# Redesigning a nanobody against toxin RelE4

The target is the bacterial toxin RelE4.

Target sequence: MLIGAFMQNRPVRWLALALEDLHEIAAYLAEKDSDAGKQIAQCVWNAGQSLASMPSRGRAGRVAGTRELVLVDFPYFIAYRVVKSEVQILRVLHTARRYPQ

Starting nanobody, numbered sequentially along its chain: EVQLVESGGGLVQPGGSLRLSCAASGFSLKSAHLIHWVRRAPGKGEELVARILILIGPTYYADSVKGRFTISADISKNTAYLQMNSLRVEDTAVYYCARSKEGYSSDNDIDYLDHWGQGTLVTVSS

Predicted structure:
């Protein structure tokens, strides 16, 4: 058993835009270093998956009802929301990028 | 028409290996984002065995198979694979590949998979 008996686990649902964002990170960096792009995308994915057991890990988001998980090692954040039955990953964006536009 | 077709199952002795294939047609594995392998052992419910995020590569494995099974995909062949090594009697099951349109992921929740193959039987028996 990898997780303690009372750890909260909610399914993590990556919405289509968030998966597209993740793919774009991997593709954008592949022009310079394909391994770096994949590594960053994998780290972002793992961070998003961690919200299954740690849904309050991010800060209150710029959009009401959402939260934002800022990644320590990369200039990206995950915009997400926590609902009764699941965690929904909404976007993965560069921290310098305008949001929610 | 969206289809997933599994192959490569069979009878193998404990300690042996098999490679399962999941051939996709009617869609690109790239556009599915995630491909899953799920198994159903006799008299048991469905267990998510492995999942891969297409092109990016992060994988998930159930604790019962971690270190022994490897999921992969070849986009040019539109096919996903499950390499199963060090097989045990407990691995006997029908193995299915499956997808979700919205990239839904959960370590132990398969309710969000919307397309399933027909399955391929793996029997591990001495």
């Amino acid at each position: 058993m990898l997780i303690g008996a009372f750890m909260q686990n909610r399914p993590v649902r990556w919405l289509a835009l968030a998966l597209e964002d993740l793919h774009e990170i991997a593709a954008y960096l592949a022009e310079k270093d394909s391994d770096a792009g994949k590594q960053i995308a994998q780290c972002v994915w793992n961070a998003g998956q961690s919200l299954a057991s740690m849904p309050s890990r991010g800060r209150a988001g710029r959009v009401a009802g959402t939260r934002e998980l800022v990644l320590v090692d990369f200039p990206y954040f995950i915009a997400y929301r926590v609902v009764k039955s699941e965690v929904q990953i909404l976007r993965v964006l560069h921290t310098a990028r305008r949001y929610p536009q | 028409e969206v289809q997933l077709v599994e192959s490569g199952g069979g009878l193998v002795q404990p300690g042996g290996s098999l490679r399962l294939s999941c051939a996709a047609s009617g869609f690109s594995l790239k556009s599915a984002h995630l491909i899953h392998w799920v198994r159903r052992a006799p008299g048991k419910g469905e267990e998510l065995v492995a999942r891969i995020l297409i092109l990016i590569g992060p994988t998930y494995y159930a604790d019962s198979v971690k270190g022994r099974f490897t999921i992969s995909a070849d986009i040019s062949k539109n096919t996903a694979y499950l390499q199963m090594n060090s097989l045990r009697v407990e691995d006997t099951a029908v193995y299915y590949c499956a997808r979700s349109k919205e990239g839904y992921s959960s370590d132990n929740d398969i309710d969000y998979l919307d397309h399933w193959g027909q399955g391929t039987l793996v029997t591990v028996s001495s």

Every structure and every effect on binding described here is a computational judgment of a predicted interface, not a measurement.

## Step 1: L to I at position 53, I to W at 56, G to R at 103

In the binder's CDR2, L53 rests on target W45, while I56 meets target L22, A41 and Q42. In CDR3, G103 grazes target W14 and L19. What happens when they become I, W and R, respectively?

Result: The combination is predicted to be very harmful, and the starting design remains the parent, the best design so far. The variant cannot be placed reliably on the target, so no contacts explain the loss.

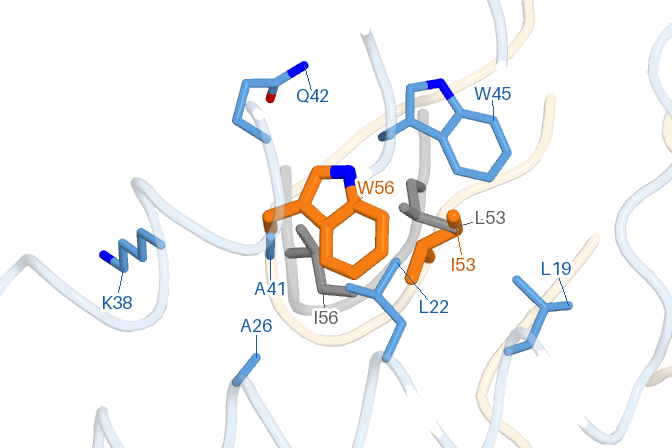
The replacements I to W at position 56 and L to I at 53 are shown near target L22, Q42 and W45, with old side chains gray, new ones orange and target residues blue. Each close-up shows one of several predicted models, with close polar atoms joined by dashes; the discussion ignores those that don't recur across predictions.

## Step 2: K to S at position 30, H to N at 33, P to N at 58

In CDR1, K30 brushes target H23 and H33 lies against target L19. In CDR2, P58 contacts target Q42 and W45. How do small polar residues fare in their place?

Result: Together they are predicted to be strongly harmful, and the parent stays. No dependable binding arrangement emerges. Lost packing or a looser CDR2 could be responsible, but the replacements cannot be judged separately.

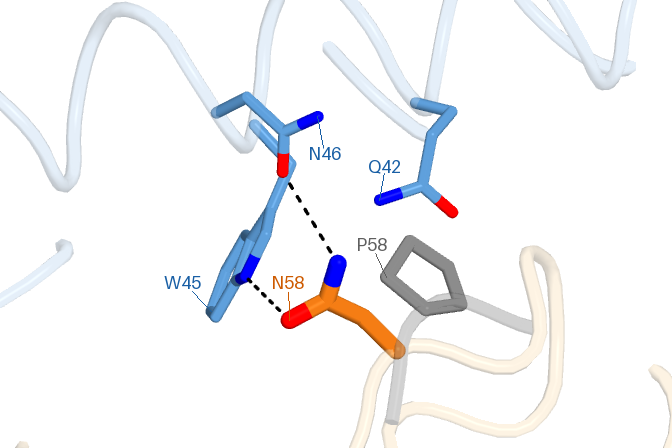
The replacement P to N at position 58 is shown with target Q42, W45 and N46.

## Step 3: L to I at position 53, G to W at 103, D to N at 111

Binder L53 sits against target W45, G103 only skims target W14 and L19, and D111 in CDR3 has no lasting target contact. What do I, W and N do at these positions?

Result: This set is predicted to be very helpful, and all three replacements enter the parent. W103 packs against target W14, W45 and Q49, and its backbone hydrogen-bonds to that of W14. I53 still meets target W45, and N111 stays out of steady contact.

The binder also shifts. Its A32 gains target E20 and H23 and its L55 gains target A26, while its H33 leaves target L19 and its I56 and P58 stop packing against target Q42. The new ring plausibly fills space that glycine leaves empty, though this step does not isolate it.

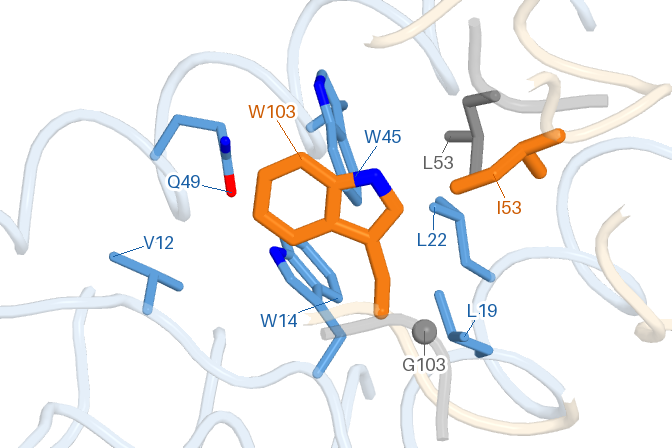
The replacements G to W at position 103 and L to I at 53 appear with target W14, L19, W45 and Q49.

## Step 4: W to Y at position 103

Binder W103 lies against target W14, W45 and Q49 and shares a backbone hydrogen bond with W14. How does a smaller ring bearing a hydroxyl compare?

Result: Tyrosine is predicted to be helpful and is carried forward. Y103 keeps those contacts and adds a hydrogen bond to target Q49, while binder A32 gains target L19. Tyrosine probably suits this spot because its ring serves the two tryptophans and its hydroxyl serves the glutamine's amide.

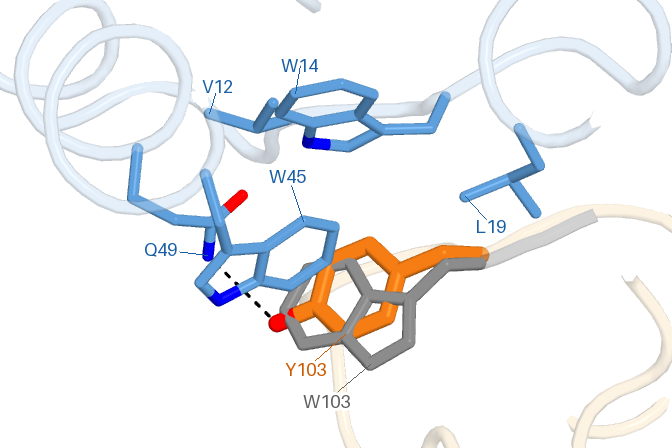
The replacement W to Y at position 103 is shown among target W14, W45 and Q49.

## Step 5: Y to G at position 104

Next along CDR3, Y104 leans on target P11 and R13 and hydrogen-bonds to target E86. What follows from removing its side chain?

Result: The parent is kept, as the removal is predicted to be very harmful. G104 merely grazes target V12. Binder I56 gains a backbone hydrogen bond to target Q42 and binder E102 reaches target A16, but these apparently cannot offset the missing ring. Glycine may also make the loop too flexible.

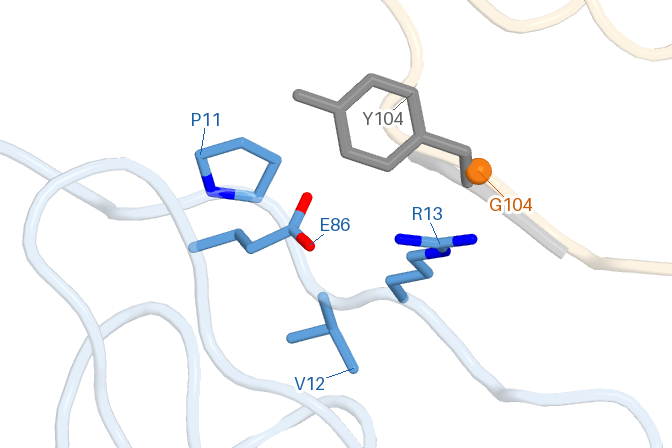
The replacement Y to G at position 104 is shown with target P11, V12, R13 and E86.

## Step 6: Y to F at position 103

Binder Y103 contacts target W14 and W45, and both touches and hydrogen-bonds to target Q49. What happens with the same ring but no hydroxyl?

Result: This replacement is predicted to be harmful, so Y103 stays. F103 retains both target tryptophans and the backbone bond to W14 but loses Q49. Although binder I56 gains a backbone bond to target Q42, the comparison suggests that the hydroxyl makes a contribution of its own.

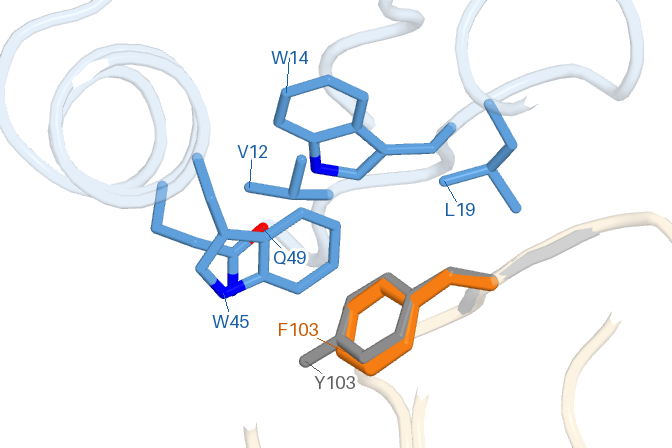
The replacement Y to F at position 103 appears beside target W14, W45 and Q49.

## Step 7: E to R at position 102

In CDR3, E102 forms a salt bridge with target R13 and rests against target L15. What does reversing its charge do?

Result: The reversal is predicted to be severely harmful and is dropped. R102 touches target A16 in place of both former partners. Binder A32 also loses target L19 and E20, and binder S106 loses target P11. Repulsion between the two arginines may unsettle the wider interface.

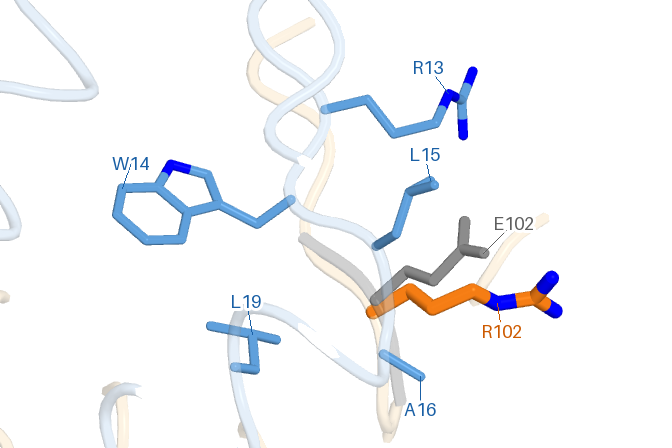
The replacement E to R at position 102 is shown with target R13, L15 and A16.

## Step 8: K to S at position 30

Binder K30 makes only glancing contact with H23, on a target helix. Does exchanging this long, charged side chain for a short, neutral one matter?

Result: Serine is predicted to be harmless, leaving the design about level with the parent, which keeps K30. S30 makes a backbone hydrogen bond to target H23. Such a bond needs no particular side chain, which may explain the tolerance.

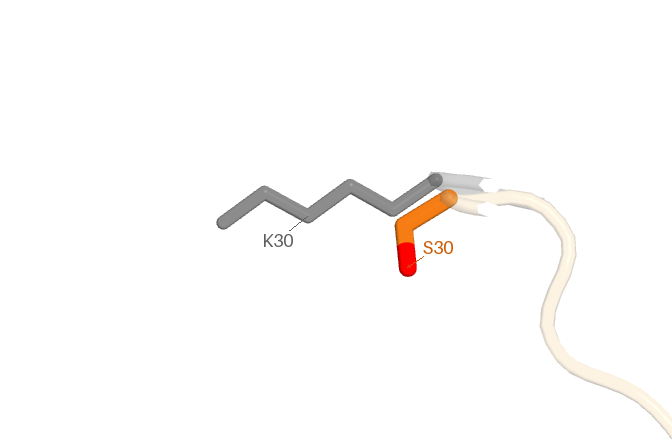
The replacement K to S at position 30 is shown, with no target residue near enough to draw.

## Step 9: A to L at position 32, T to W at 59, Y to L at 103

Binder A32 sits against target L19, E20 and H23, and T59 in CDR2 brushes target W45. Binder Y103 engages target W14, W45 and Q49. How do L, W and L perform here?

Result: The trio is predicted to be very harmful, and the parent stands. No trustworthy placement is found, so contacts offer no explanation. Crowding at 32 and loss of the ring at 103 are both possibilities.

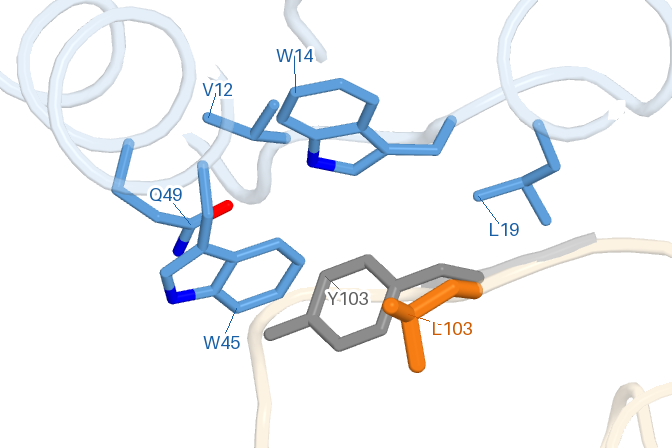
The replacement Y to L at position 103 is shown near target W14, W45 and Q49.

## Step 10: Y to D at position 112

Y112 in CDR3 lightly touches target R13. What comes of putting a negative charge beside that arginine?

Result: Aspartate is predicted to be strongly harmful and is not kept. D112 does form a salt bridge with target R13, but binder Y103 stops packing against target Q49 and binder S106 leaves target P11. The tyrosine may help shape CDR3, a role that a new charge pair would not replace.

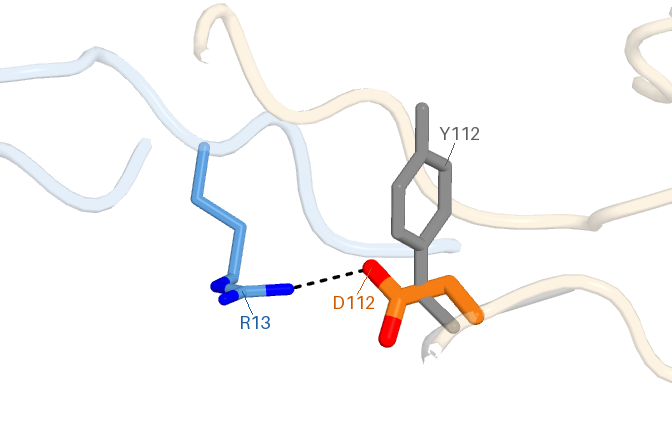
The replacement Y to D at position 112 appears with target R13.

## Step 11: E to D at position 102

Binder E102 pairs with the charge of target R13 and touches target L15. What if the acid is one carbon shorter?

Result: The shortening is predicted to be very harmful, so E102 remains. D102 keeps both contacts and adds a hydrogen bond to the backbone of target A16. The contacts do not explain this loss, though the shorter reach might strain the loop.

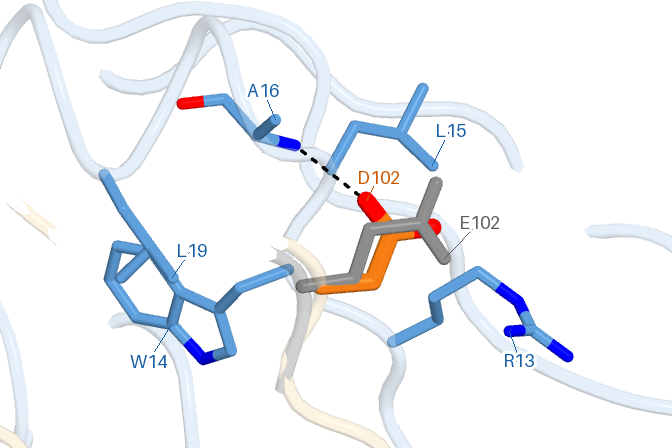
The replacement E to D at position 102 is shown beside target R13, L15 and A16.

## Step 12: A to P at position 32, I to L at 53, Y to G at 103

Binder A32 meets target L19, E20 and H23, I53 meets target W45, and Y103 meets target W14, W45 and Q49. What happens when proline enters at 32 and the other two revert to their starting residues?

Result: These changes are predicted to be highly harmful and are discarded. P32 and L53 keep their predecessors' partners, but G103 only skims target W14, L15, A16 and L19. Binder S106 loses target P11, while binder I56 gains a backbone bond to target Q42. The missing tyrosine is the likeliest cause, although it is not isolated.

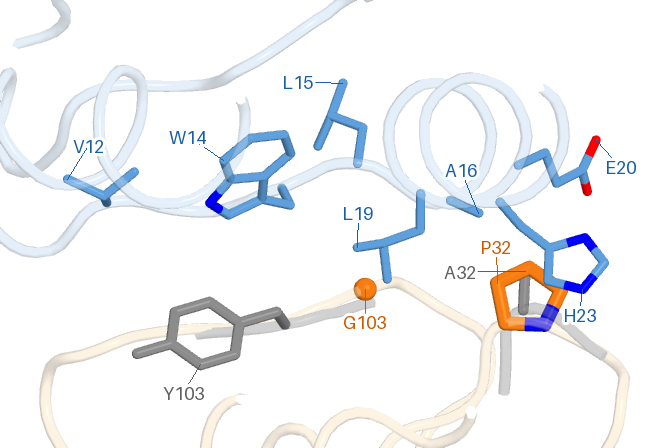
The replacements Y to G at position 103 and A to P at 32 appear with target W14, L19, E20 and H23.

## Step 13: S to D at position 31, L to I at 34, Y to G at 103

In CDR1, S31 grazes target H23 and L34 grazes target L19. Binder Y103 lies against target W14, W45 and Q49. What is the effect of D, I and G?

Result: The step is predicted to be very harmful, leaving the parent unchanged. The binder shifts: its I34 meets target L19 and W45, and its H33 takes over target L19, E20 and H23 from its A32. Binder D31 has no steady partner, and G103 makes only faint contacts. The rearranged CDR1 seemingly cannot make up for the lost ring, and may carry its own cost.

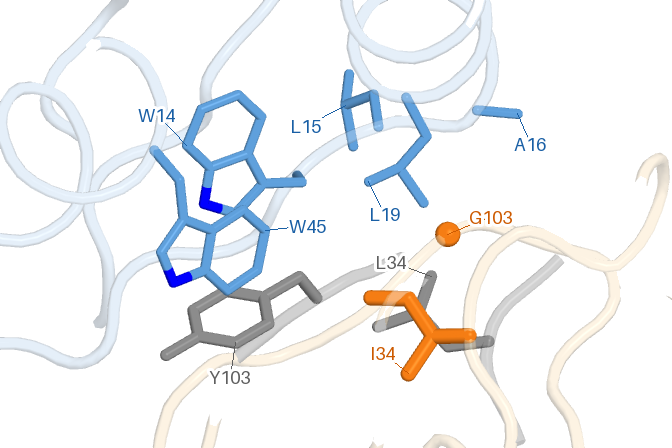
The replacements Y to G at position 103 and L to I at 34 appear near target W14, L19 and W45, with the old binder overlaid on the new pose.

## Step 14: Y to I at position 103

Binder Y103 sets its ring against target W14 and W45 and hydrogen-bonds to target Q49. How does a branched hydrophobic side chain compare?

Result: Isoleucine is predicted to be severely harmful, and tyrosine stays. The complex is too uncertain for contacts to be read. Given the results with W, Y and F, the site appears to need a flat aromatic ring, with hydrophobicity alone falling short.

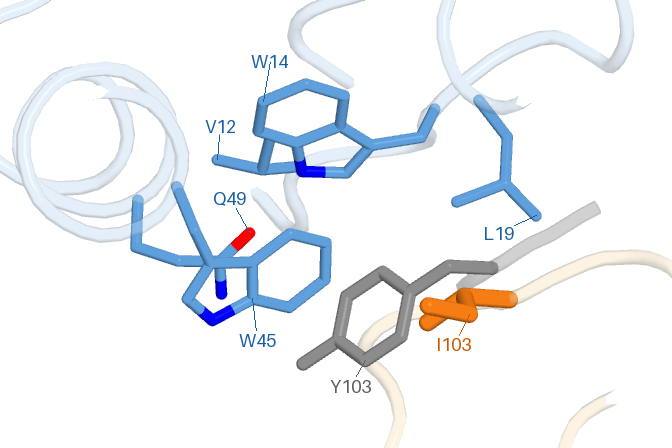
The replacement Y to I at position 103 is shown among target W14, W45 and Q49.

## Step 15: L to F at position 55

In the parent's CDR2, L55 rests against target H23. What does an aromatic ring do on this helix?

Result: Phenylalanine is predicted to be helpful and joins the parent. F55 keeps target H23 and extends to target L22, while binder I56 gains a backbone hydrogen bond to target Q42. The broader side chain probably covers more of the helix's nonpolar surface.

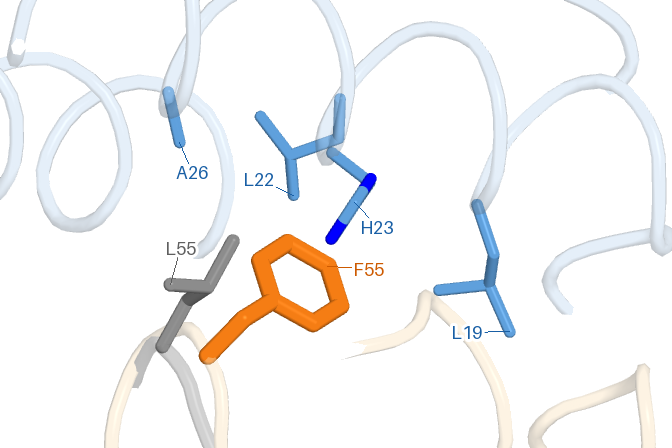
The replacement L to F at position 55 appears with target L19, L22, H23 and A26.

## Step 16: L to F at position 34, I to W at 56, Y to D at 104

Binder L34 skims target L19. Binder I56 contacts target A41 and W45 and makes a backbone bond to target Q42, and Y104 lies on target P11 and R13. How do F, W and D fare?

Result: The combination is predicted to be very harmful, so the parent holds. F34 meets target L19 and W45, and W56 adds target L22, A26 and K38, while binder F55 trades target L22 for A26 and A27. D104 loses the tyrosine's packing and puts a negative charge near target E86. That may outweigh the added contacts, in line with step 5, though the larger rings could share the blame.

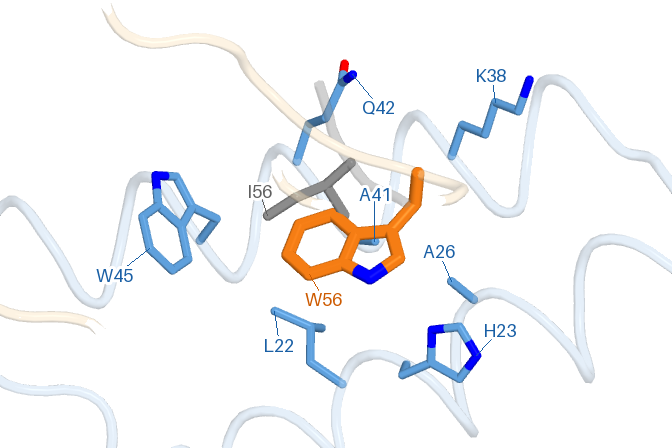
The replacement I to W at position 56 is shown with target L22, A26, K38, A41, Q42 and W45.

## The final design: L to I at position 53, L to F at 55, G to Y at 103, D to N at 111

The best design comes from step 15, and its predicted interface is confident and far better than the starting one.

Final sequence: EVQLVESGGGLVQPGGSLRLSCAASGFSLKSAHLIHWVRRAPGKGEELVARIIIFIGPTYYADSVKGRFTISADISKNTAYLQMNSLRVEDTAVYYCARSKEYYSSDNDINYLDHWGQGTLVTVSS

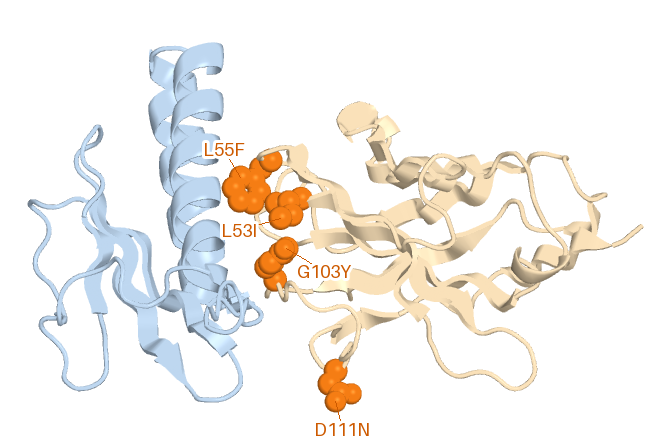
The whole final complex is shown with the target pale blue, the binder pale orange and side chains that differ from the start as orange spheres.

## What RelE4 wants from a binder

The predictions favor a CDR3 that runs along target P11 to L15, with binder Y103 and S105 making backbone hydrogen bonds to target W14 and V12. Position 103 does best with tyrosine, whose ring meets target W14 and W45 and whose hydroxyl can reach Q49. On either side, they favor glutamate at 102 for target R13 and tyrosine at 104 for target P11 and R13.

Against the target helices, the favored binder residues are nonpolar: A32 on target L19, E20 and H23, F55 on target L22 and H23, and I53, I56 and P58 around target W45. Of these, only F55 is tested alone. Binder position 30 accepts either K or S.

The predictions argue against nonaromatic residues at 103, a shorter acid or a positive charge at 102, removing the ring at 104, and aspartate at 112. Added contacts, even a salt bridge, do not improve predicted binding in the variants that disturb this CDR3 arrangement.